# Designing an antibody Fv against D-dopachrome decarboxylase

Target, D-dopachrome decarboxylase from *Xenopus tropicalis*: PFVELDTNLPPQQVPQDLAEKLCSATATILSKPRERVNVTVRTGVSMVVGGSCAPCTQLLVSSIGVVGTAEQNKEHSAKFFQFLTENMGLEQDRILLRFVPLEPWQVGKKATVMTFL

Starting Fv, with VH and VL each numbered sequentially: VH: QVQLVQSGAEVKKPGSSVKVSCKASGGDFIFRQYSWVRQAPGQGLEYLGYIFPSNGNTRYNQKFKGRVTITADKSTSTAYMELSSLRSEDTAVYYCARRDSFSFDEDIKFYWGQGTMVTVSS VL: DVVMTQSPLSLPVTLGQPASISCRSSQSEDSTLLEDNLYWFQQRPGQSPRRLIYKASNRASGVPDRFSGSGSGTDFTLKISRVEAEDVGVYYCMQSIHLPWTFGQGTKLEIK

Modelled complex:
């Protein structure tokens, strides 16, 4: 799984270990091994959410197999929202999630795609 | 270990203000939510609001109609709750509380201060 | 705000007998999260609240095994299998999904 967090919070207002915490949370939420979770955190990004530049975040969650239905993603969304509100001090209306299902042929690794690994 | 130590008891006149402090030990002050809860004698627990010190975000219970102000001082690891325009019904024990960051671990720690009695009487 | 409703509000119990306290949330849309975010606190006379149960069913460290929590969806229960004199106090449920966090009204447990 790939998880990309963008926030307009400056680096000083974001925990230094957020990437590690998000990695562990994602592994639990998606039921994937922690070593297969890849996290990027980008702070200080220029952003508008809901027509406002107030503090906000967007999270993109891309994965093979576990983000393919509305029912799965509703459960994931609830858990990711709680993680983000508790760790970043943001209200729910300042948070957006996107889920992108991936096929194995869309993920490159070891100079090939996950289809052949 | 996290400890929350609150300021001492206060006796106040109606119409005045009170400011209660909550000093946290154990690190992580700015990345934790600090909540304030009160309990009138013989009554249940009533939520007042919270602050997230790293970004200053606050939210207050609307019942208090802007009489409550919650602040934090990062340099002293201290959260504060100020209640203005005091009335006799504001007589209560005021608690600060902190929950550790949300985790999927089995044990999500939750800490309470010892409480601060505020008595409003003429 | 999410309303947490406890029943009963007063609970006289004979020593050694079981006790049961219910807690219901007004928010059905969040029922899949509520189990992970439901707490039970005990408040003995003159003391700060103490955490008994977290995540609806997990006993906090140092809590006797006669205390148990259960429930799902919007309906939760705290049970004491054999009430002891030290169990006297007020018990509160709390939800931590939505800010502000909200408490049930409290259940006063007394020995009759």
């Amino acid at each position: 799984p790939f998880v990309e967090l963008d926030t307009n919070l400056p680096p000083q207002q974001v925990p230094q270990d957020l990437a590690e915490k998000l990695c562990s949370a994602t592994a639990t939420i998606l039921s994937k091994p922690r070593e297969r979770v890849n996290v990027t955190v980008r702070t200080g990004v220029s952003m508008v959410v809901g027509g406002s530049c107030a503090p906000c975040t967007q999270l993109l969650v891309s994965s093979i197999g576990v983000v393919g239905t509305a029912e799965q993603n509703k459960e994931h969304s609830a858990k990711f929202f709680q993680f983000l509100t508790e760790n970043m001090g943001l209200e729910q209306d300042r948070i957006l999630l996107r889920f992108v299902p991936l096929e194995p042929w869309q993920v490159g690794k070891k100079a090939t795609v996950m289809t052949f690994l | 270990q996290v400890q929350l130590v609150q300021s001492g008891a206060e006796v106040k006149k109606p119409g005045s203000s009170v400011k209660v402090s909550c000093k946290a030990s154990g690190g992580d002050f700015i990345f934790r939510q600090y909540s304030w809860v009160r309990q009138a004698p013989g009554q249940g627990l009533e939520y007042l609001g919270y602050i997230f010190p790293s970004n200053g975000n606050t939210r207050y219970n609307q019942k208090f109609k802007g009489r409550v102000t919650i602040t934090a001082d990062k340099s002293t690891s201290t959260a504060y709750m100020e209640l203005s325009s005091l009335r006799s019904e504001d007589t209560a024990v005021y608690y600060c509380a902190r929950r550790d960051s949300f985790s999927f671990d089995e044990d999500i720690k939750f800490y309470w201060g010892q409480g601060t009695m505020v008595t409003v009487s003429s | 705000d999410v309303v947490m409703t406890q029943s009963p509000l007063s609970l006289p119990v004979t020593l050694g007998q079981p006790a049961s306290i219910s807690c219901r949330s007004s928010q059905s849309e969040d029922s899949t999260l509520l189990e992970d975010n439901l707490y039970w606190f005990q408040q003995r006379p003159g003391q700060s609240p103490r955490r008994l149960i977290y995540k609806a069913s997990n006993r906090a460290s140092g809590v006797p095994d006669r205390f148990s929590g259960s429930g799902s969806g919007t309906d939760f229960t705290l049970k004491i299998s054999r009430v002891e004199a030290e169990d006297v106090g007020v018990y509160y449920c709390m939800q931590s999904i939505h800010l502000p966090w909200t408490f049930g009204q409290g259940t006063k447990l007394e020995i009759k």

Every structure and outcome here is a computed view of the interface, and none was measured in a lab.

## The CDR loops at the target's helices and loops

Q: What does VH F102Y + VH F104G + VL N37S do to the starting design?

A: It is predicted to impair binding. VH F104 lies against target A25, T28, I29 and K79, whereas glycine only grazes that area, and VL S37 loses the hydrogen bond to target Q82. VH Y102 shifts toward target A25, I29 and F83, apparently without making up the difference.

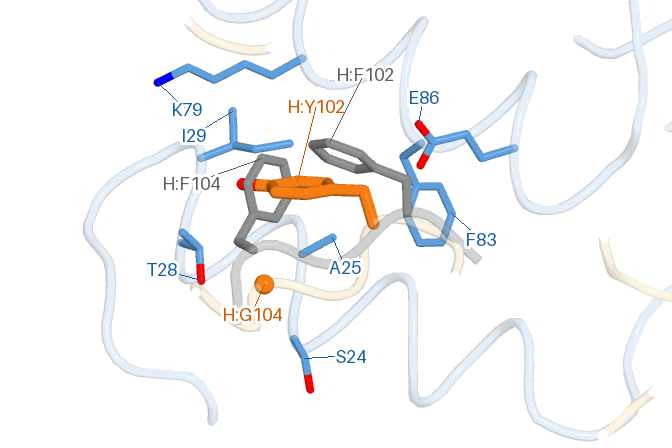
VH F102Y + VH F104G, with old side chains in gray, new ones in orange and target residues, including A25, I29 and F83, in blue. Only one of the repeated predictions is pictured each time, with dashes for its possible hydrogen bonds; the text counts only contacts that most of the models share.

Q: How does VH F31L + VH S54I + VH F102H fare?

A: This mutant is a poorer predicted binder than the start. VH L31 moves to target P15 and Q16, while VH I54 takes over the target Q13–P15 stretch. VH H102 makes a backbone hydrogen bond to target E86 but lacks phenylalanine's packing against target Q82 and E86. Any of the swaps could be responsible.

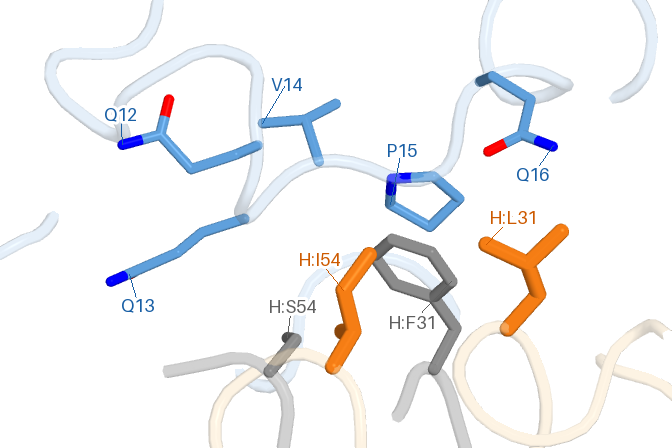
VH F31L + VH S54I beside target Q12 through Q16.

Q: What about VH N57V + VH F104N + VL L33F?

A: Computed binding goes down sharply. The original residues hydrogen-bond to the target G89 backbone and cover the helical surface around target I29 and K79. The mutant cannot be placed reliably on the target, so its new contacts are unknown.

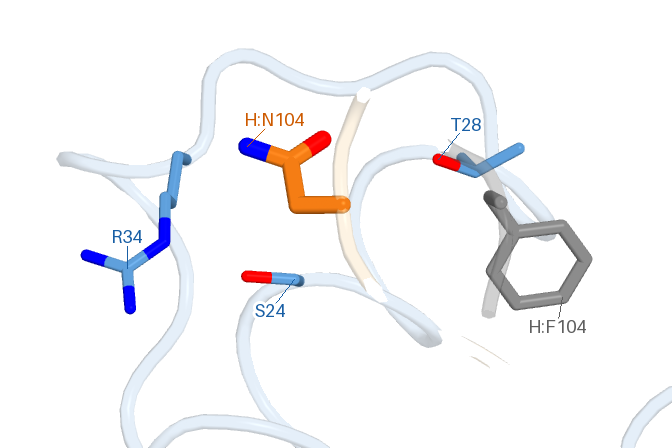
VH F104N near target S24, T28 and R34, with the old binder laid onto the new pose.

Q: What happens with VH Q33F alone?

A: It is predicted to improve binding and becomes the best design so far. Glutamine makes no lasting contact here, but phenylalanine rests against target T85, E86 and G89. A flat ring probably suits the carbon-bearing parts of these residues and the space that glycine leaves open. VH S54 also gains a hydrogen bond to the target Q13 backbone.

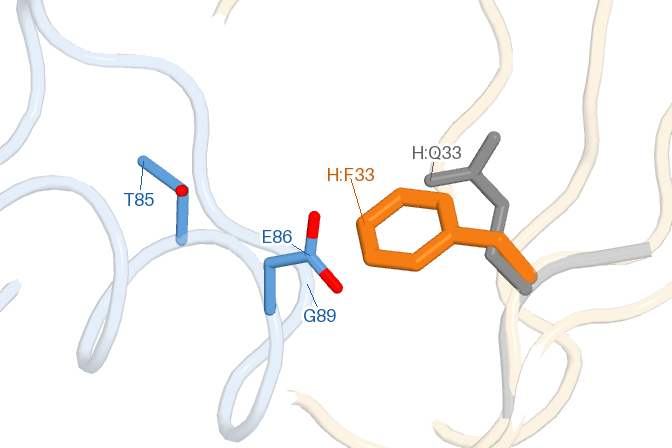
VH Q33F with target T85, E86 and G89.

Q: With VH F33 in place, what does VH F104G + VH D105G + VL A60D do?

A: Computed binding is about the same, and the swaps are not kept. The glycines give up the VH F104 packing and the VH D105 hydrogen bond to target T28, while VL position 60 stays off the target. New hydrogen bonds from VH N57 to target E91 and from VH S101 to the target E86 backbone may compensate. The ring at VH position 104 seems dispensable.

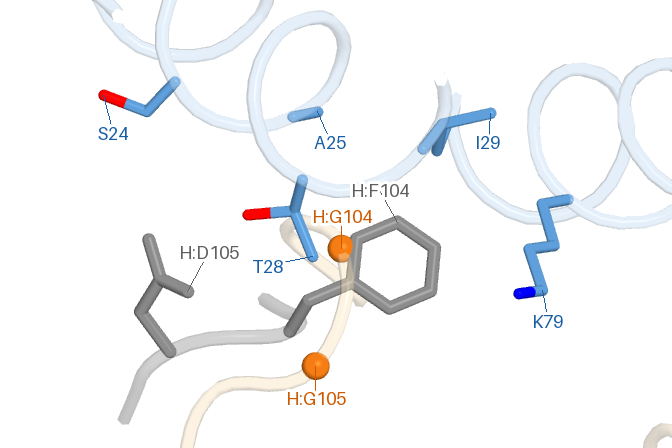
VH F104G + VH D105G near target A25, T28, I29 and K79.

Q: How does VL W101H compare?

A: It is predicted to bind about as well and is set aside. Tryptophan and histidine both only brush target E86, which suggests that this position carries little of the interface.

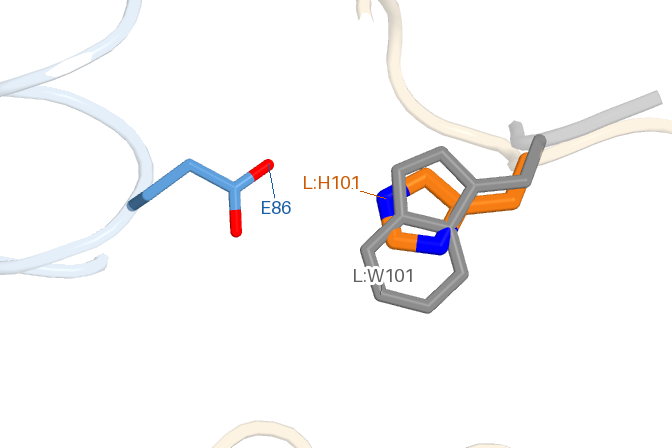
VL W101H near target E86.

Q: What follows from VH F31Q + VH F33T + VL N37Q?

A: The mutant is predicted to bind far worse. It replaces the rings that meet target Q13–P15 and target T85, E86 and G89 with polar groups, and lengthens the hydrogen-bond partner of target Q82. Lost nonpolar packing is a plausible cause, but the modelled complex is too uncertain to show new contacts.

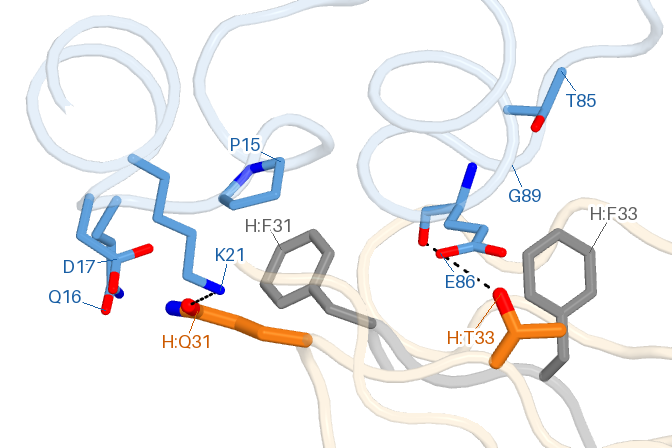
VH F31Q + VH F33T with target residues including P15, T85, E86 and G89.

## CDR-H2 and the neighboring target loops

Q: What is the effect of VH N55F + VH F104L + VL L34I?

A: This is a better predicted binder, and all three swaps join VH F33 in the best design so far. VH position 55 trades hydrogen bonds to the target M88 and G89 backbone for packing against target L9, P55, G89 and L90, a nonpolar patch that should suit phenylalanine. VH L104 still meets target T28 and I29 but releases target A25 and K79, and VL position 34 has no steady contact either way. The new ring is the likeliest contributor, though it is not tested alone.

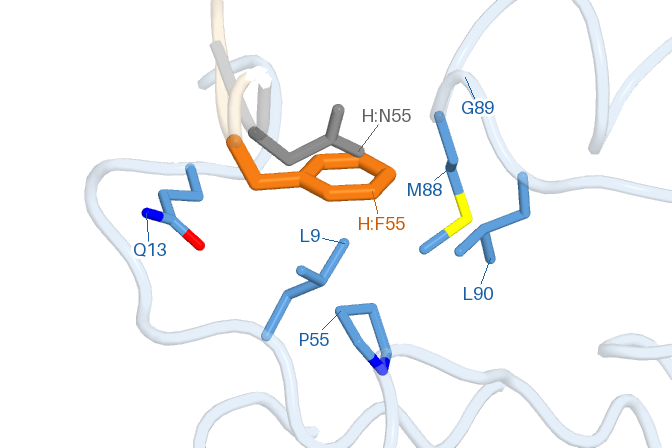
VH N55F among target L9, P55, M88, G89 and L90.

Q: Next to that ring, what does VH S54Q do?

A: It is predicted to impair binding severely. Glutamine keeps serine's hydrogen bond to the target Q13 backbone and even adds packing there. However, VH F55 loses target P55 and G89, and VH Y50 loses its hydrogen bond to target E91. A larger side chain here may push its neighbors out of place.

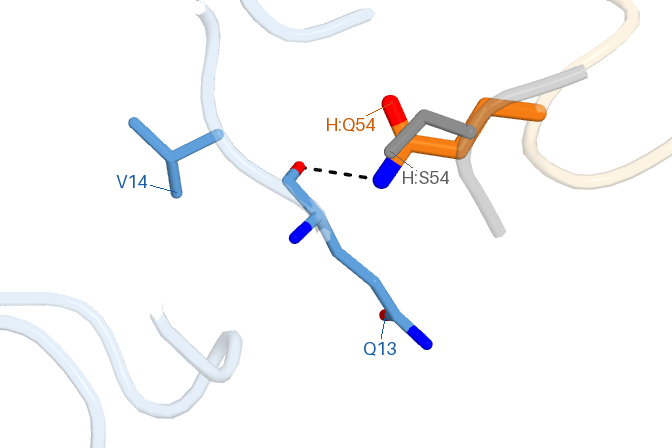
VH S54Q beside target Q13 and V14.

## CDR-L3 and the rim of the interface

Q: How does VH I30D + VL S31D + VL I97L fare?

A: Computed binding hardly moves, so the mutant is not kept. None of the original residues holds the target, nor does either aspartate, and VL L97 only skims target Q82. Elsewhere, VH F52 and VH S101 pick up target N87 while VH F55 lets go of target L90.

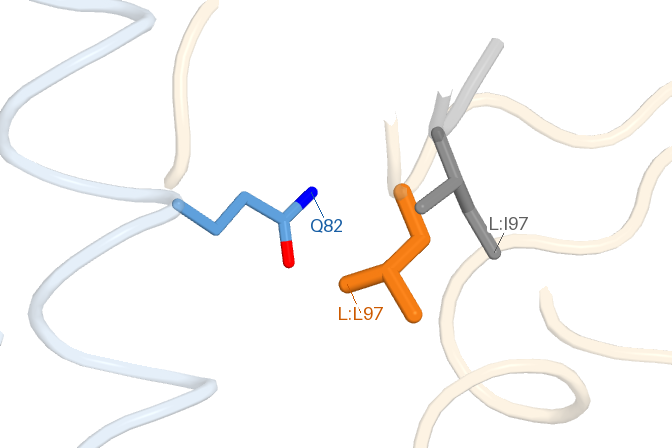
VL I97L near target Q82.

Q: And VL I97L by itself?

A: Predicted binding is again essentially unchanged, and the swap is left out. Leucine makes the same glancing approach to target Q82. Comparison with the previous mutant suggests that the two aspartates together add little.

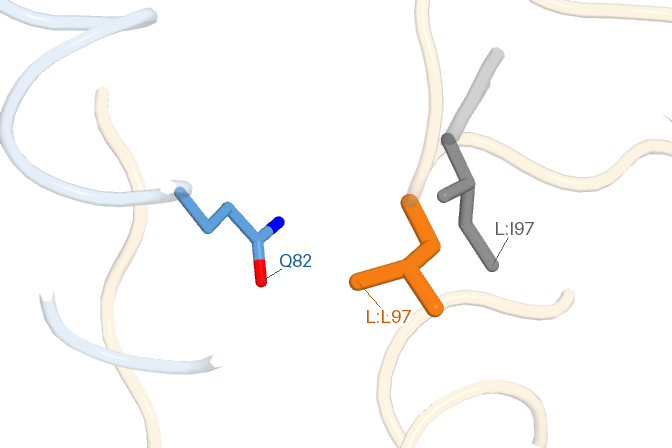
The single swap VL I97L with target Q82.

Q: What comes of VH I30D + VL P100L + VL W101L?

A: Computed binding goes up slightly, making this the best design so far. None of these positions has a steady target contact before or after, but nearby VL L99 now reaches target T85. The VL swaps may reshape CDR-L3 a little, although the contacts do not establish which swap matters.

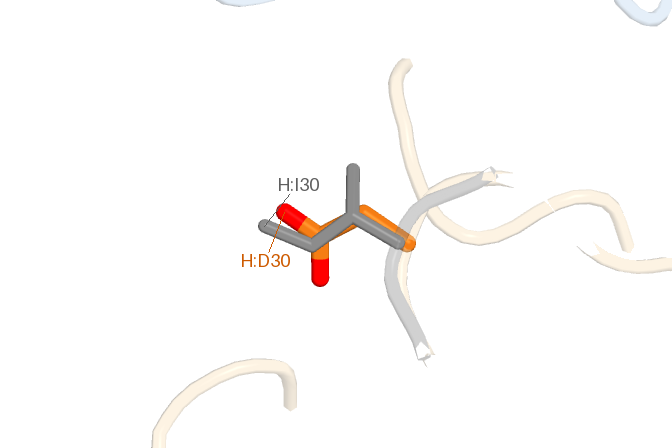
VH I30D, with no target residue close enough to be drawn.

## The VH aromatic residues and the flanking VL loops

Q: What does VH F31L + VH F55L + VL L33G do?

A: It is predicted to bind worse. VH L31 keeps target Q13 and P15 but misses target V14, and VH L55 retains only target G89 from its former patch. VL G33 has no side chain to offer target A78. Each swap shrinks a nonpolar contact, so the cost may be shared.

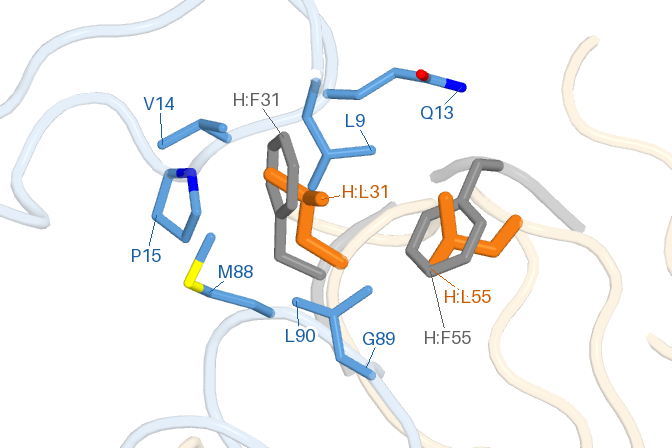
VH F55L + VH F31L near target L9, Q13–P15 and M88–L90.

Q: How does VH Y50H + VH F52L + VH F55L compare?

A: This mutant is a far poorer predicted binder. VH H50 loses the hydrogen bond to target E91, VH L52 scarcely reaches target M88 and G89, and VH L55 leaves its patch for target Q13. Even the unchanged VH F33 loses target T85 and G89. The large CDR-H2 rings may work together to seat this target loop.

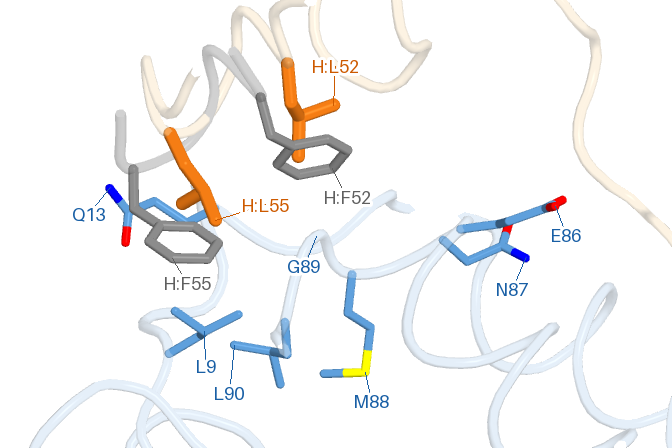
VH F55L + VH F52L with target L9, Q13 and E86 through L90.

Q: What about VH F55I + VL N37Y + VL L99F?

A: Computed binding goes down. VL Y37 hydrogen-bonds to target E86 as well as Q82, and VL F99 extends from target T85 to E86. Meanwhile VH I55 meets target L9, Q13 and G89 but gives up target P55 and L90. A branched side chain may cover this patch less well than a ring, though the VL swaps could also carry a cost.

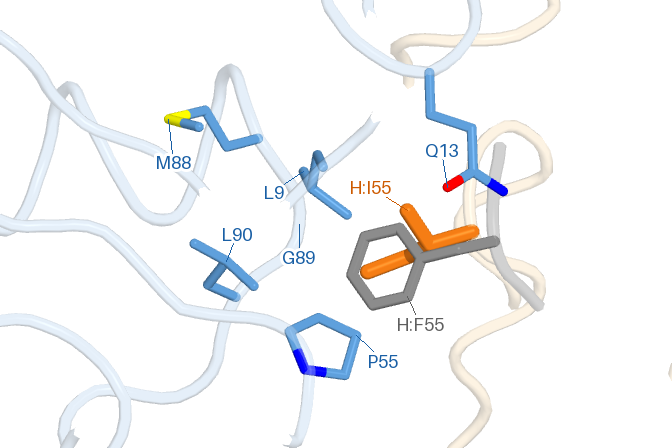
VH F55I near target L9, Q13, P55, G89 and L90.

Q: What happens with VH F33Q + VH F55N + VH L104F, which restores three starting residues?

A: The combination is predicted to impair binding. VH Q33 disengages, and VH N55 exchanges the nonpolar patch for contact with target Q13 and a hydrogen bond to the target M88 backbone. VH F104 regains target A25 and K79. This suggests that rings are worth more at VH positions 33 and 55 than at VH position 104.

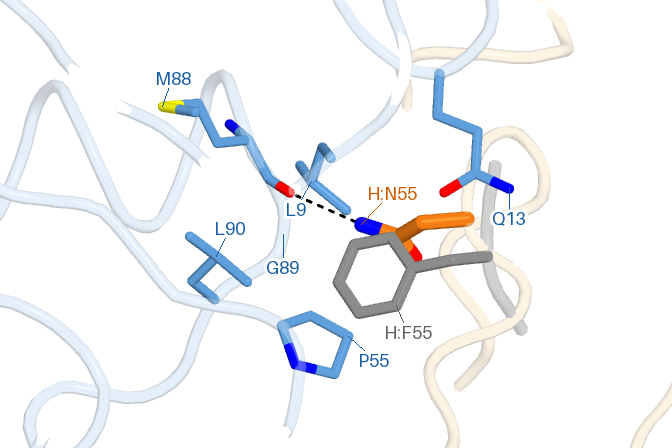
VH F55N with target L9, Q13, P55 and M88–L90.

Q: How does VH S54L + VL E29W + VL L33V fare?

A: It is predicted to bind much worse. VL V33 still meets target A78, and VL W29 has no stable contact, although VL D30 now lies near the like-charged target E75. VH L54 touches target Q13 without serine's hydrogen bond, and VH F55 loses target P55. The resemblance to VH S54Q points to crowding at this position as a likely cause.

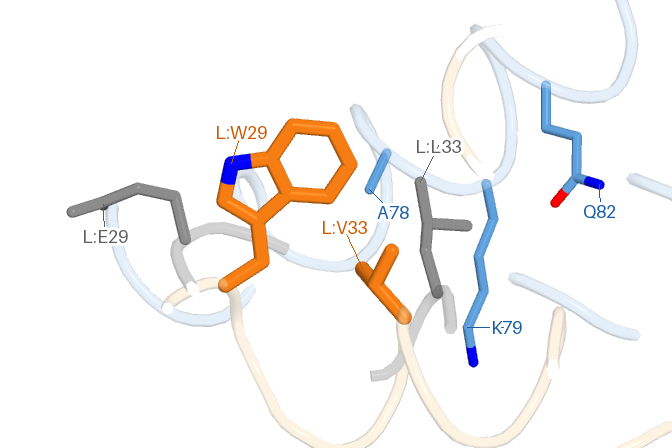
VL L33V + VL E29W with target A78, K79 and Q82.

Q: What is the effect of VH N57S + VL L33Y + VL L99H?

A: Predicted binding stays roughly level, and the swaps are not carried forward. VH S57 loses the hydrogen bond to the target G89 backbone, and VH Y50 loses its bond to target E91. VL Y33 moves from target A78 to Q82, while VL H99 touches target E86 as well as T85. These changes may offset one another, or each may be minor.

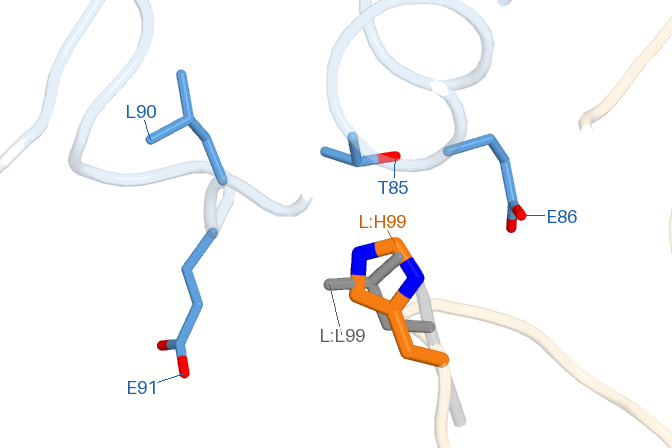
VL L99H near target T85, E86, L90 and E91.

Q: What does VH F55Y + VH F102Y + VL H98Q do?

A: The mutant is a poorer predicted binder. VL Q98 still meets target Q92, and VH Y102 preserves its packing while adding a backbone hydrogen bond to target E86. VH Y55 keeps target L9 and P55, adds target Q13 and hydrogen-bonds to the target G89 backbone, but no longer lies against target G89 and L90. Burying hydroxyl groups may be costly, though these modest contact changes do not clearly explain the result.

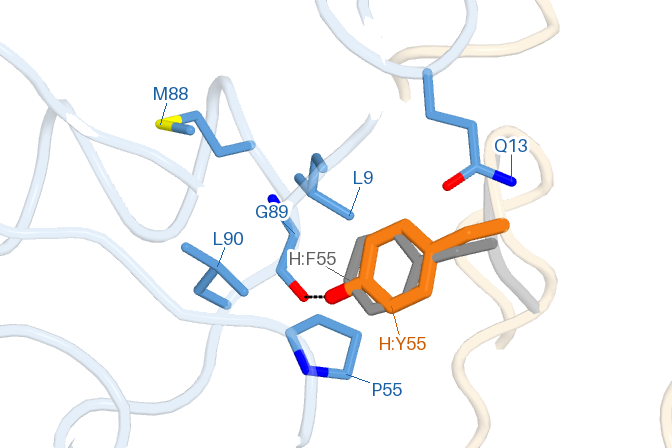
VH F55Y among target L9, Q13, P55, G89 and L90.

## The whole interface

The best design overall is VH I30D + VH Q33F + VH N55F + VH F104L + VL L34I + VL P100L + VL W101L. It is a far better predicted binder than the start, with moderate confidence in its modelled interface.

Its sequence is: VH: QVQLVQSGAEVKKPGSSVKVSCKASGGDFDFRFYSWVRQAPGQGLEYLGYIFPSFGNTRYNQKFKGRVTITADKSTSTAYMELSSLRSEDTAVYYCARRDSFSLDEDIKFYWGQGTMVTVSS VL: DVVMTQSPLSLPVTLGQPASISCRSSQSEDSTLIEDNLYWFQQRPGQSPRRLIYKASNRASGVPDRFSGSGSGTDFTLKISRVEAEDVGVYYCMQSIHLLLTFGQGTKLEIK

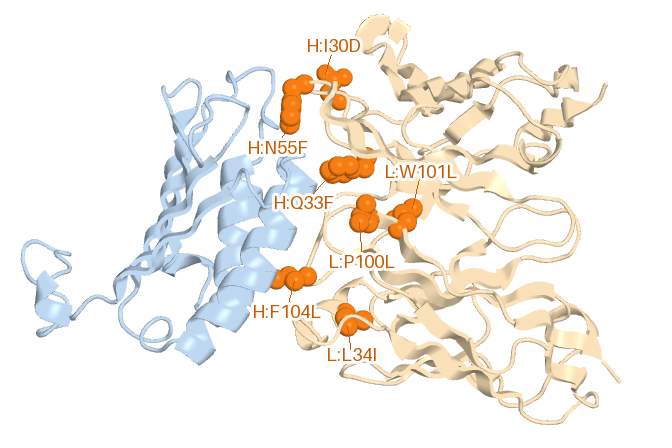
The whole complex, with the target in pale blue, the binder in pale orange and side chains that differ from the start as orange spheres.

The predictions favor an aromatic VH surface around target T85–L90 and the neighboring loops. Phenylalanine at VH position 33 has the clearest support, since it improves computed binding as a single swap. VH F55 covers target L9, P55, G89 and L90, VH F52 meets target M88 and G89, VH F31 lies along target Q13–P15, and VH F102 rests on target Q82, F83 and E86. Every mutant replacing one of these rings is predicted to bind worse, although each also carries other swaps.

Polar contacts surround the rings. VH R59 and VH R99 form salt bridges with target E91 and E86 respectively, though neither arginine is varied. VH Y50 hydrogen-bonds to target E91, and VL N37 to target Q82. There is more freedom at VH position 104, where leucine serves, and at VL positions 97 and 101.

At VH position 54, the predictions favor a small serine bonded to the target Q13 backbone. They argue against adding bulk there and against trading the central phenylalanines for aliphatic or more polar side chains, even when the replacement brings new contacts of its own.